# Tuning a minibinder against a DUF2116 Zn-ribbon protein

A lysine flanked by binder aspartates is the landmark of this site on the target, a DUF2116 family Zn-ribbon domain-containing protein from Sphingobacterium. Around it lie β-strands and loops carrying tyrosines, small hydrophobic residues and more lysines.

Target sequence: MKIAERVCIECNSTLKGRSDKRFCDDGCRNNYNNRLNSNQTSYVRTVNAVLRKNRKILMESLTEGHKVKVDKTILIEAGFQFDFFTHQYKTTAGKVYIFVYEYGYLPLKDDQFLLVKKFE

Starting minibinder, 63 residues: SRILLVFRHGKYELRVEEDEIEGEPQYDVYIRAGKKLFLFPFDDLREMERFARRAIRFFLLNQ

The two are predicted to dock like this:
Amino acid sequence: MKIAERVCIECNSTLKGRSDKRFCDDGCRNNYNNRLNSNQTSYVRTVNAVLRKNRKILMESLTEGHKVKVDKTILIEAGFQFDFFTHQYKTTAGKVYIFVYEYGYLPLKDDQFLLVKKFE
Amino acid sequence: SRILLVFRHGKYELRVEEDEIEGEPQYDVYIRAGKKLFLFPFDDLREMERFARRAIRFFLLNQ
């Protein structure tokens, strides 16, 4: 019978023993699982990077104040990604501020935004 | 915009500014606590007043 060469998923060393063995030792198993977890968190890091960029765009558009009205094109030209934010604040009148951490915006008429800084 | 209220006590300062956005009132409560500054936007006068009163009570009790 031809013996199919079984190798460790992590290091490619030839495996010996039971046919259901996938790793040569616990070290390789742990390394494989750590890389798998790192790939899963890569998307989280990507989303966090988008959130950080959006926050920086709002921060720089506000200049020195805590409140400023800007044209929507300022955010679009800076590369702001409107699908990515942290939370919302709904006023009693039903207006919705959209926040990226401590910076937020309220959509206004005529393609304008009211930018706000909640703290700091 | 116009200033409706300024209150200072210890390290705390509260300022209420009235503004108009698209024909509707806006009431902004700014709170300074030492070096930190916070903004709380409202569009309802009574809710703004309740918030400001609670904040002032907190300042007076937690100097």

Every structure and every shift in binding below is computed, and none has been checked by experiment. Target residues are always labelled as such, and all others belong to the binder.

At the start, the binder's fourth strand pairs with the end of the target chain, L37 and L39 making backbone hydrogen bonds to target E120 and K118. D19 and D28 form salt bridges with the landmark, target K67, and E24 with target K95. D43, D44 and E47 meet the turn formed by target T91, T92 and A93.

## Round 1: Q26N

The Q26N variant brings a gain in predicted affinity. On the third strand, Q26 hydrogen-bonds to target K67 and Y97, whereas the shorter asparagine only grazes them. Meanwhile, I21 comes to rest against target K95 and L106, so the new packing may outweigh the lost hydrogen bonds. This becomes the working design.

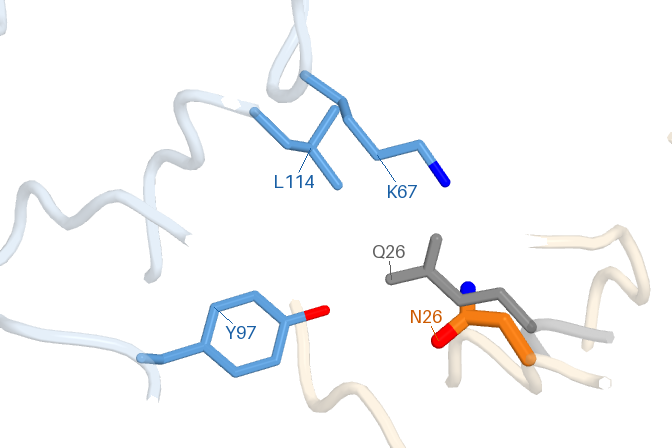
Q26N beside target K67, Y97 and L114, with the old side chain gray, the new one orange and target residues blue. Only one of the repeated predictions is pictured each time, with dashes for its possible hydrogen bonds; the discussion ignores those that don't recur across predictions.

## Round 2: D43E/E47Q

Against the working design, D43E/E47Q is predicted to be far weaker. Loop residue D43 hydrogen-bonds to target T91 and the backbone of target T92 and A93, and pairs with target K95. E47, on the helix, hydrogen-bonds to target T92. The variant has no reliable bound arrangement and is dropped. A longer acid may fit the turn poorly, but either mutation could be responsible.

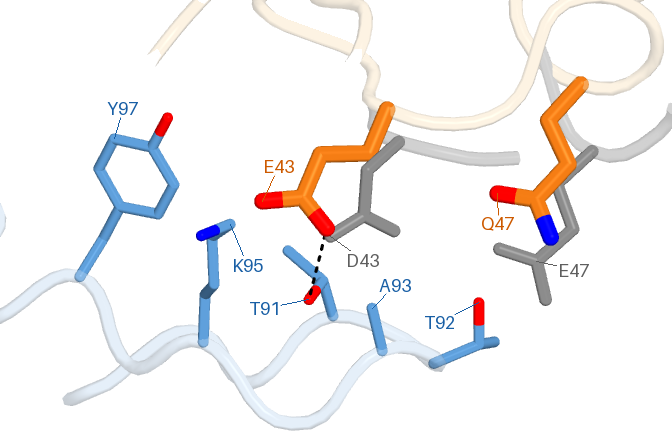
D43E/E47Q near target T91, T92, A93 and K95.

## Round 3: E22R/K35R

Here E22R/K35R is examined, and modelled binding is greatly diminished. E22 lies against target L108 and K109 and hydrogen-bonds to the latter's backbone, while K35, in another loop, just brushes target E120. With both arginines, the binder cannot be placed with confidence. A positive charge at 22, near target lysines, is a plausible cause, though it is not tested alone. Neither mutation stays.

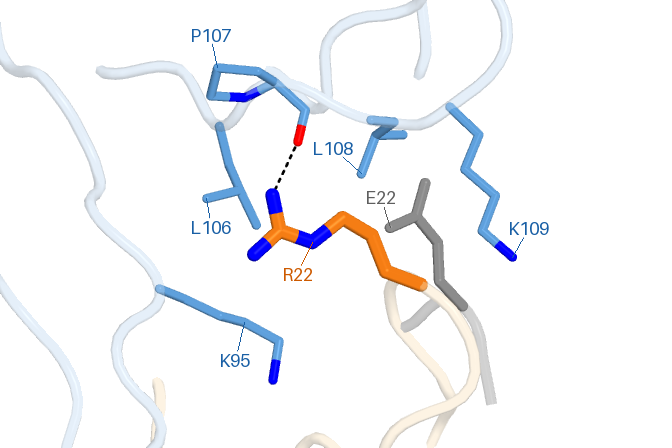
E22R with target K95, L106, L108 and K109.

## Round 4: L37N/D43V

L37N/D43V, within the binding region, is predicted to strongly disfavor binding. Asparagine replaces a leucine that rests on target H66 and E120, and a valine side chain cannot make the polar contacts of D43. No trustworthy complex emerges, and the pair is discarded. Like round 2, this suggests that D43 matters without isolating it.

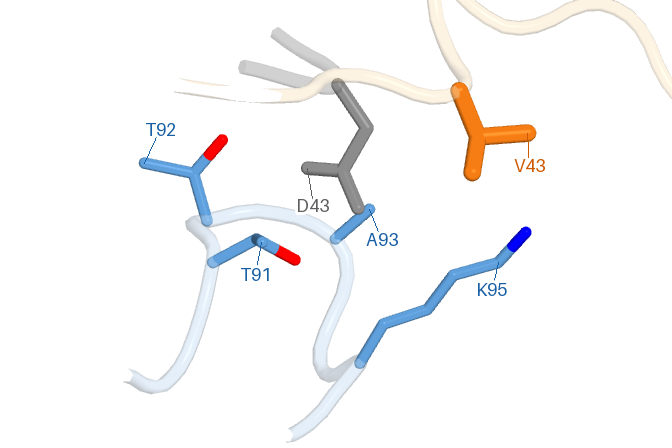
D43V beside target T91, T92, A93 and K95.

## Round 5: E22L

All told, the E22L variant is expected to bind more weakly. Leucine still touches target L108 and K109 but loses the hydrogen bond to the target backbone, and I21 slips off target L106. Nonpolar contact alone seems a poor substitute for the carboxylate, so E22 stays.

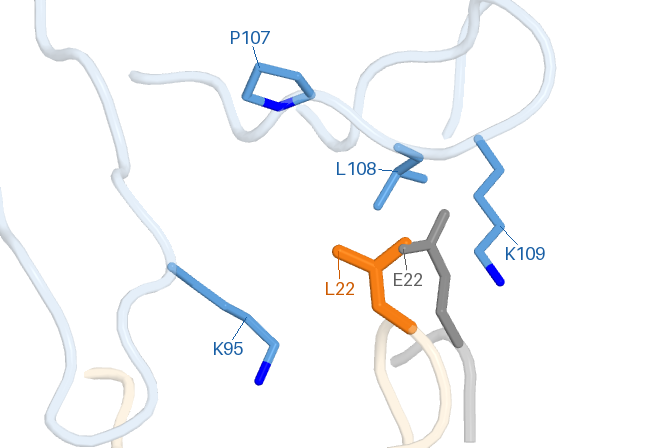
E22L near target P107, L108 and K109.

## Round 6: L37T/L39W

Per the model, L37T/L39W probably enhances recognition of the target. Where L39 leans on target V116, the broad tryptophan ring also reaches target H66, Y97 and K118. T37 gives up leucine's packing, but both positions keep their backbone pairing. Elsewhere, Y30 gains a hydrogen bond to target H66, and I21 leaves target L114.

The ring's wider coverage and threonine's preference for strands could each contribute. Both mutations join the working design.

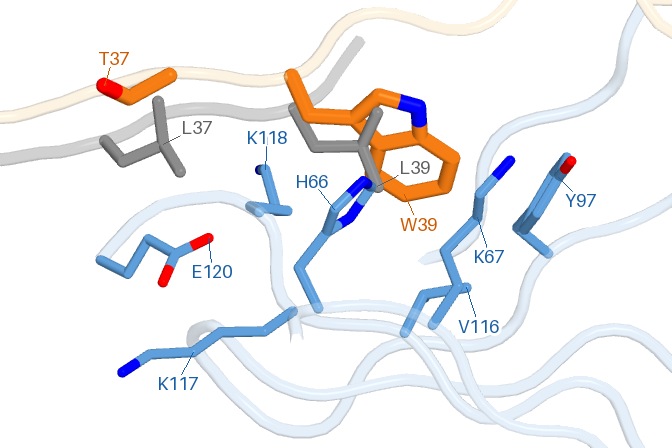
L37T/L39W among target H66, Y97, V116, K118 and E120.

## Round 7: L61A

The L61A variant comes out near parity in predicted affinity. Neither side chain at this helix position makes lasting contact with the target, which probably explains the indifference. L61 is retained.

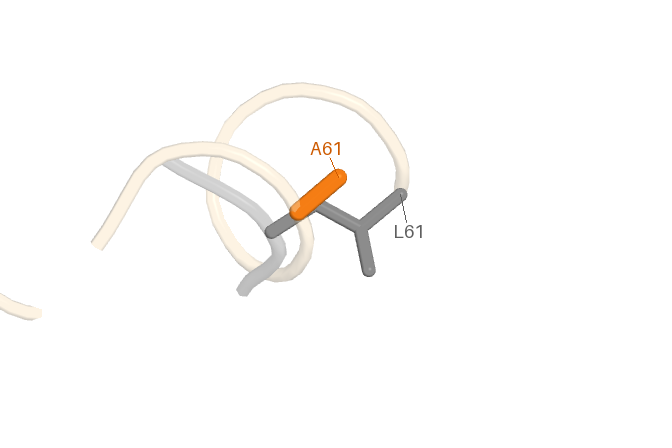
L61A, with no target residue close enough to be drawn.

## Round 8: W39F

W39F and the working design are computed to be about equivalent. Phenylalanine keeps contact with target H66, V116 and K118, but loses target Y97, and the Y30 hydrogen bond goes too. In exchange, the backbone at 39 gains a hydrogen bond to target K118, and T37 meets target H66. A smaller aromatic ring apparently suffices, though W39 remains in the working design.

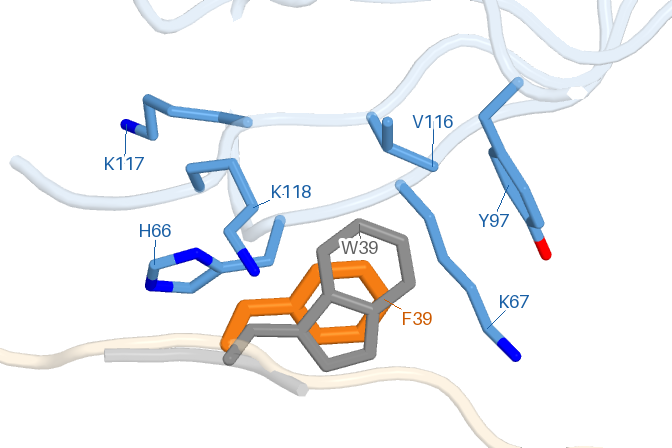
W39F amid target H66, Y97, V116 and K118.

## Round 9: E22D

Next comes E22D, and predicted binding is essentially unaffected. Aspartate preserves both the packing against target L108 and K109 and the hydrogen bond that leucine loses in round 5. The acidic group therefore seems more important than its reach. E22 is kept.

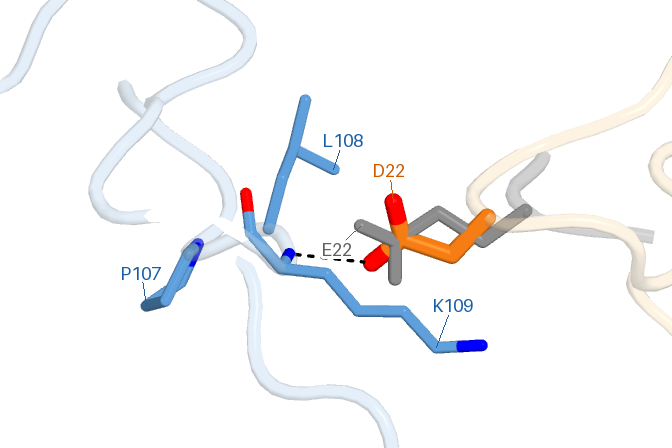
E22D beside target P107, L108 and K109.

## Round 10: F42Y

F42Y, on the fourth strand, has a roughly neutral influence on modelled binding. Either ring only skims target Y89, and the added hydroxyl finds no partner on the target. The mutation is not adopted.

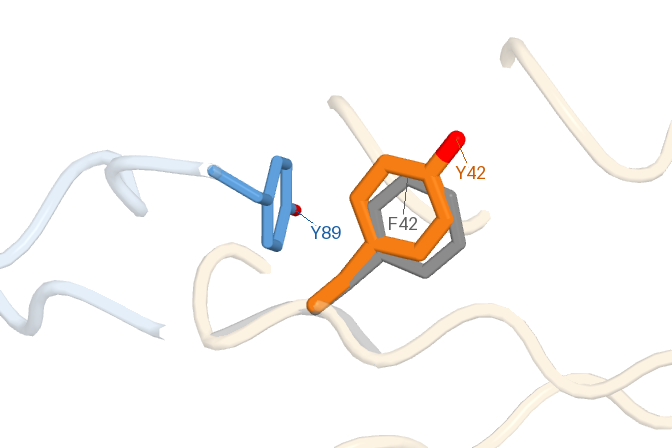
F42Y near target Y89.

## Round 11: E47F

Overall, the E47F variant is predicted to bind more weakly. The hydrogen bond to target T92 gives way to simple packing, and I21 loses touch with target K95. This loop threonine appears to prefer a polar partner to a bulky ring, and E47 stays.

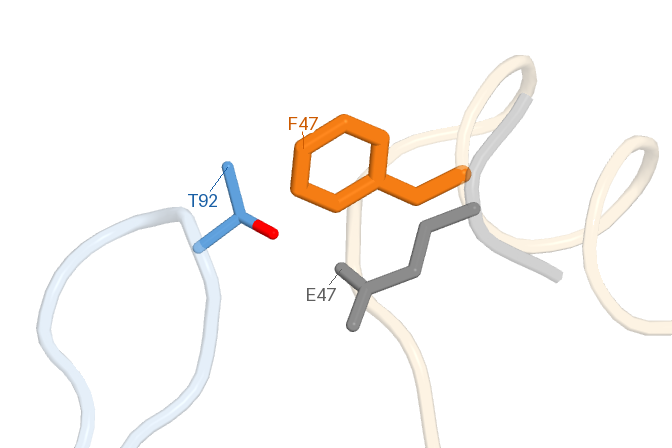
E47F next to target T92.

## Round 12: F38K

According to the model, F38K probably impairs recognition. On the pairing strand, F38 makes only glancing contact with target K118 and F119, and lysine does little more with target F119 and E120. These contacts do not explain the loss, although extra positive charge near target K118 might. Lysine is set aside.

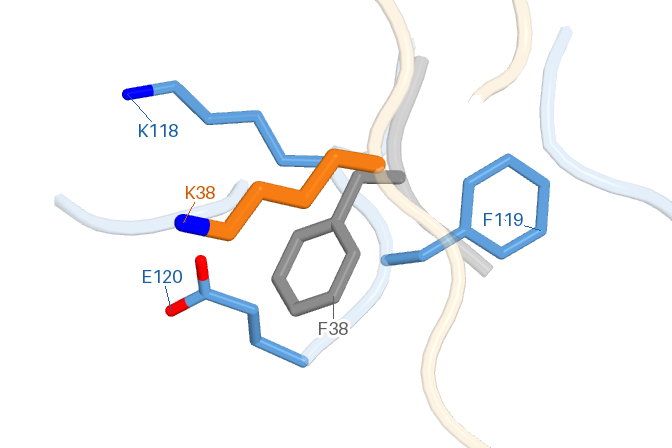
F38K with target K118, F119 and E120.

## Round 13: D19E

The D19E variant shows a loss of predicted affinity. The salt bridge from the second strand to target K67 survives, but I21 comes away from target K95, while W39 picks up target F99. Accommodating the longer acid may shift the neighbouring packing. D19 is retained.

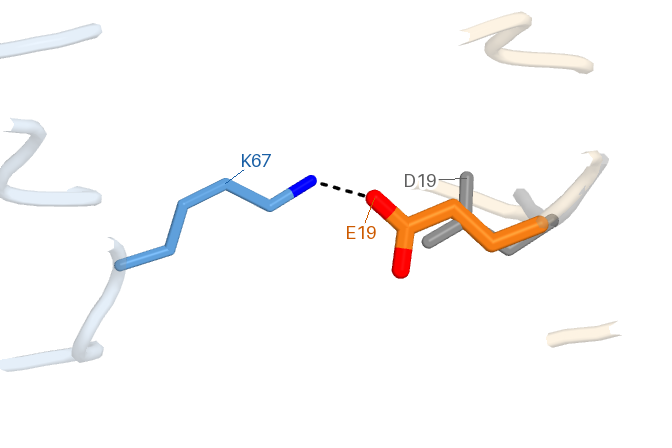
D19E beside target K67.

## Round 14: F38L

Compared with the working design, F38L is about equivalent in computed binding. Leucine settles against target F119, which phenylalanine hardly reaches, but that contact seems too modest to matter. The working design is unchanged.

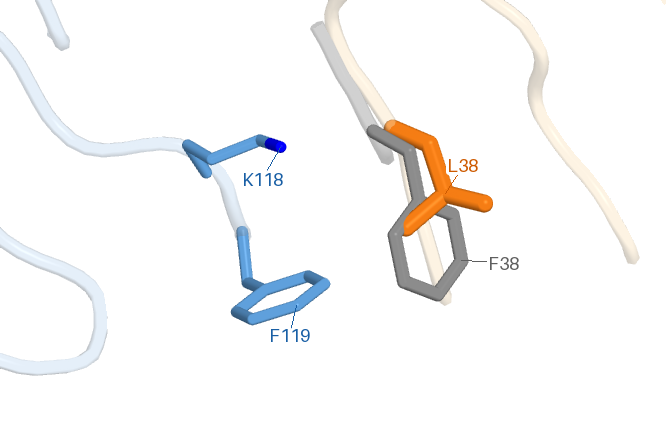
F38L near target K118 and F119.

## Round 15: F38V

Here F38V is examined, and predicted binding is enhanced. Valine sits against both target K118 and F119. Its neighbours engage too: the W39 backbone gains a hydrogen bond to target K118, and F40 now contacts the same lysine.

Valine is compact and β-branched, a shape that favors extended backbones. It may help the strands sit together in a way that phenylalanine, leucine and lysine do not. F38V is carried forward.

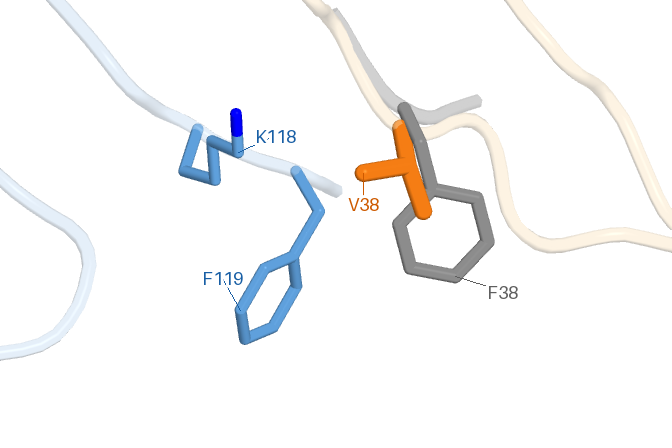
F38V near target K118 and F119.

## Round 16: P41L

P41L, within the binding region, strongly disfavors binding in the model. Leucine keeps proline's contacts with target Y89 and Y97, including the backbone hydrogen bond to the former. The differences lie elsewhere: V38 loses its packing with target K118, W39 loses target Y97, and I21 trades target L106 for target L114. Proline's compact, rigid ring may set the fit for much of the interface. P41 stays.

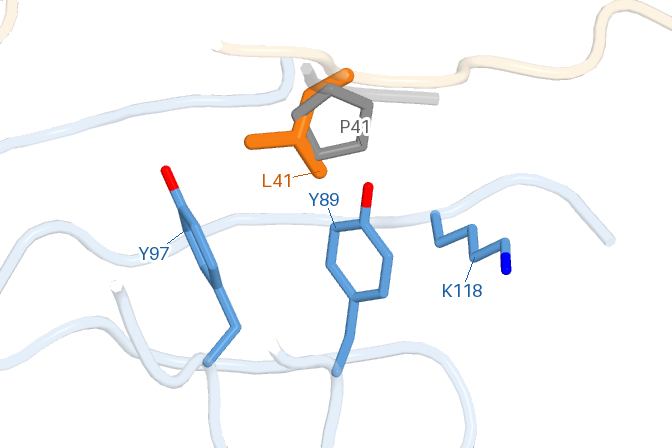
P41L with target Y89, Y97 and K118.

## Round 17: E24D/F42G

All told, the E24D/F42G variant is expected to bind more weakly. On the third strand, D24 keeps the salt bridge to target K95 and adds packing, while G42 has no lasting target contact. The contacts that V38, W39 and F40 gain with target K118 in round 15 disappear. Glycine may loosen the fourth strand, but its effect cannot be separated from that of E24D. Neither is kept.

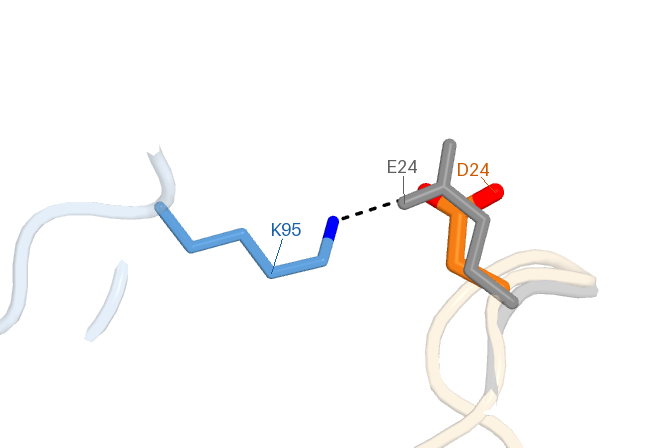
E24D beside target K95.

## The resulting design

The best design overall is Q26N/L37T/F38V/L39W. It is predicted to bind far better than the start, and its interface is modelled with confidence.

Final sequence: SRILLVFRHGKYELRVEEDEIEGEPNYDVYIRAGKKTVWFPFDDLREMERFARRAIRFFLLNQ

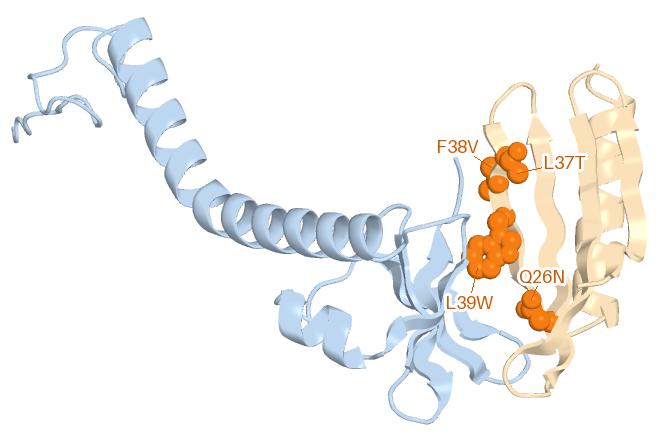
The whole final complex, with the target pale blue, the binder pale orange and the side chains that differ from the start as orange spheres.

## What this target wants

The predictions favor a binder strand whose backbone pairs with target K118 and E120. Along it, they favor valine at 38, an aromatic ring at 39 over target H66 and V116, and proline at 41 against target Y89 and Y97. Tryptophan and phenylalanine serve about equally at 39, though the gain over leucine is seen only alongside T37.

Around that strand, the preferred surface is acidic: aspartates at 19 and 28 for target K67, either acid at 22 for the backbone of target K109, E24 for target K95, and D43 and E47 for the turn around target T92. D28 is never varied, and E24 and D43 change only in double mutants, so those preferences are less certain. Asparagine is favored over glutamine at 26, possibly because it lets I21 rest on target K95 and L106.

The predictions argue against leucine at 22 or 41, phenylalanine at 47, lysine at 38 and a longer acid at 19. More tentatively, they discourage arginine at 22, glycine at 42 and replacing D43. They also favor looking beyond the mutated residue, since a side chain can keep all its own contacts while packing elsewhere is lost.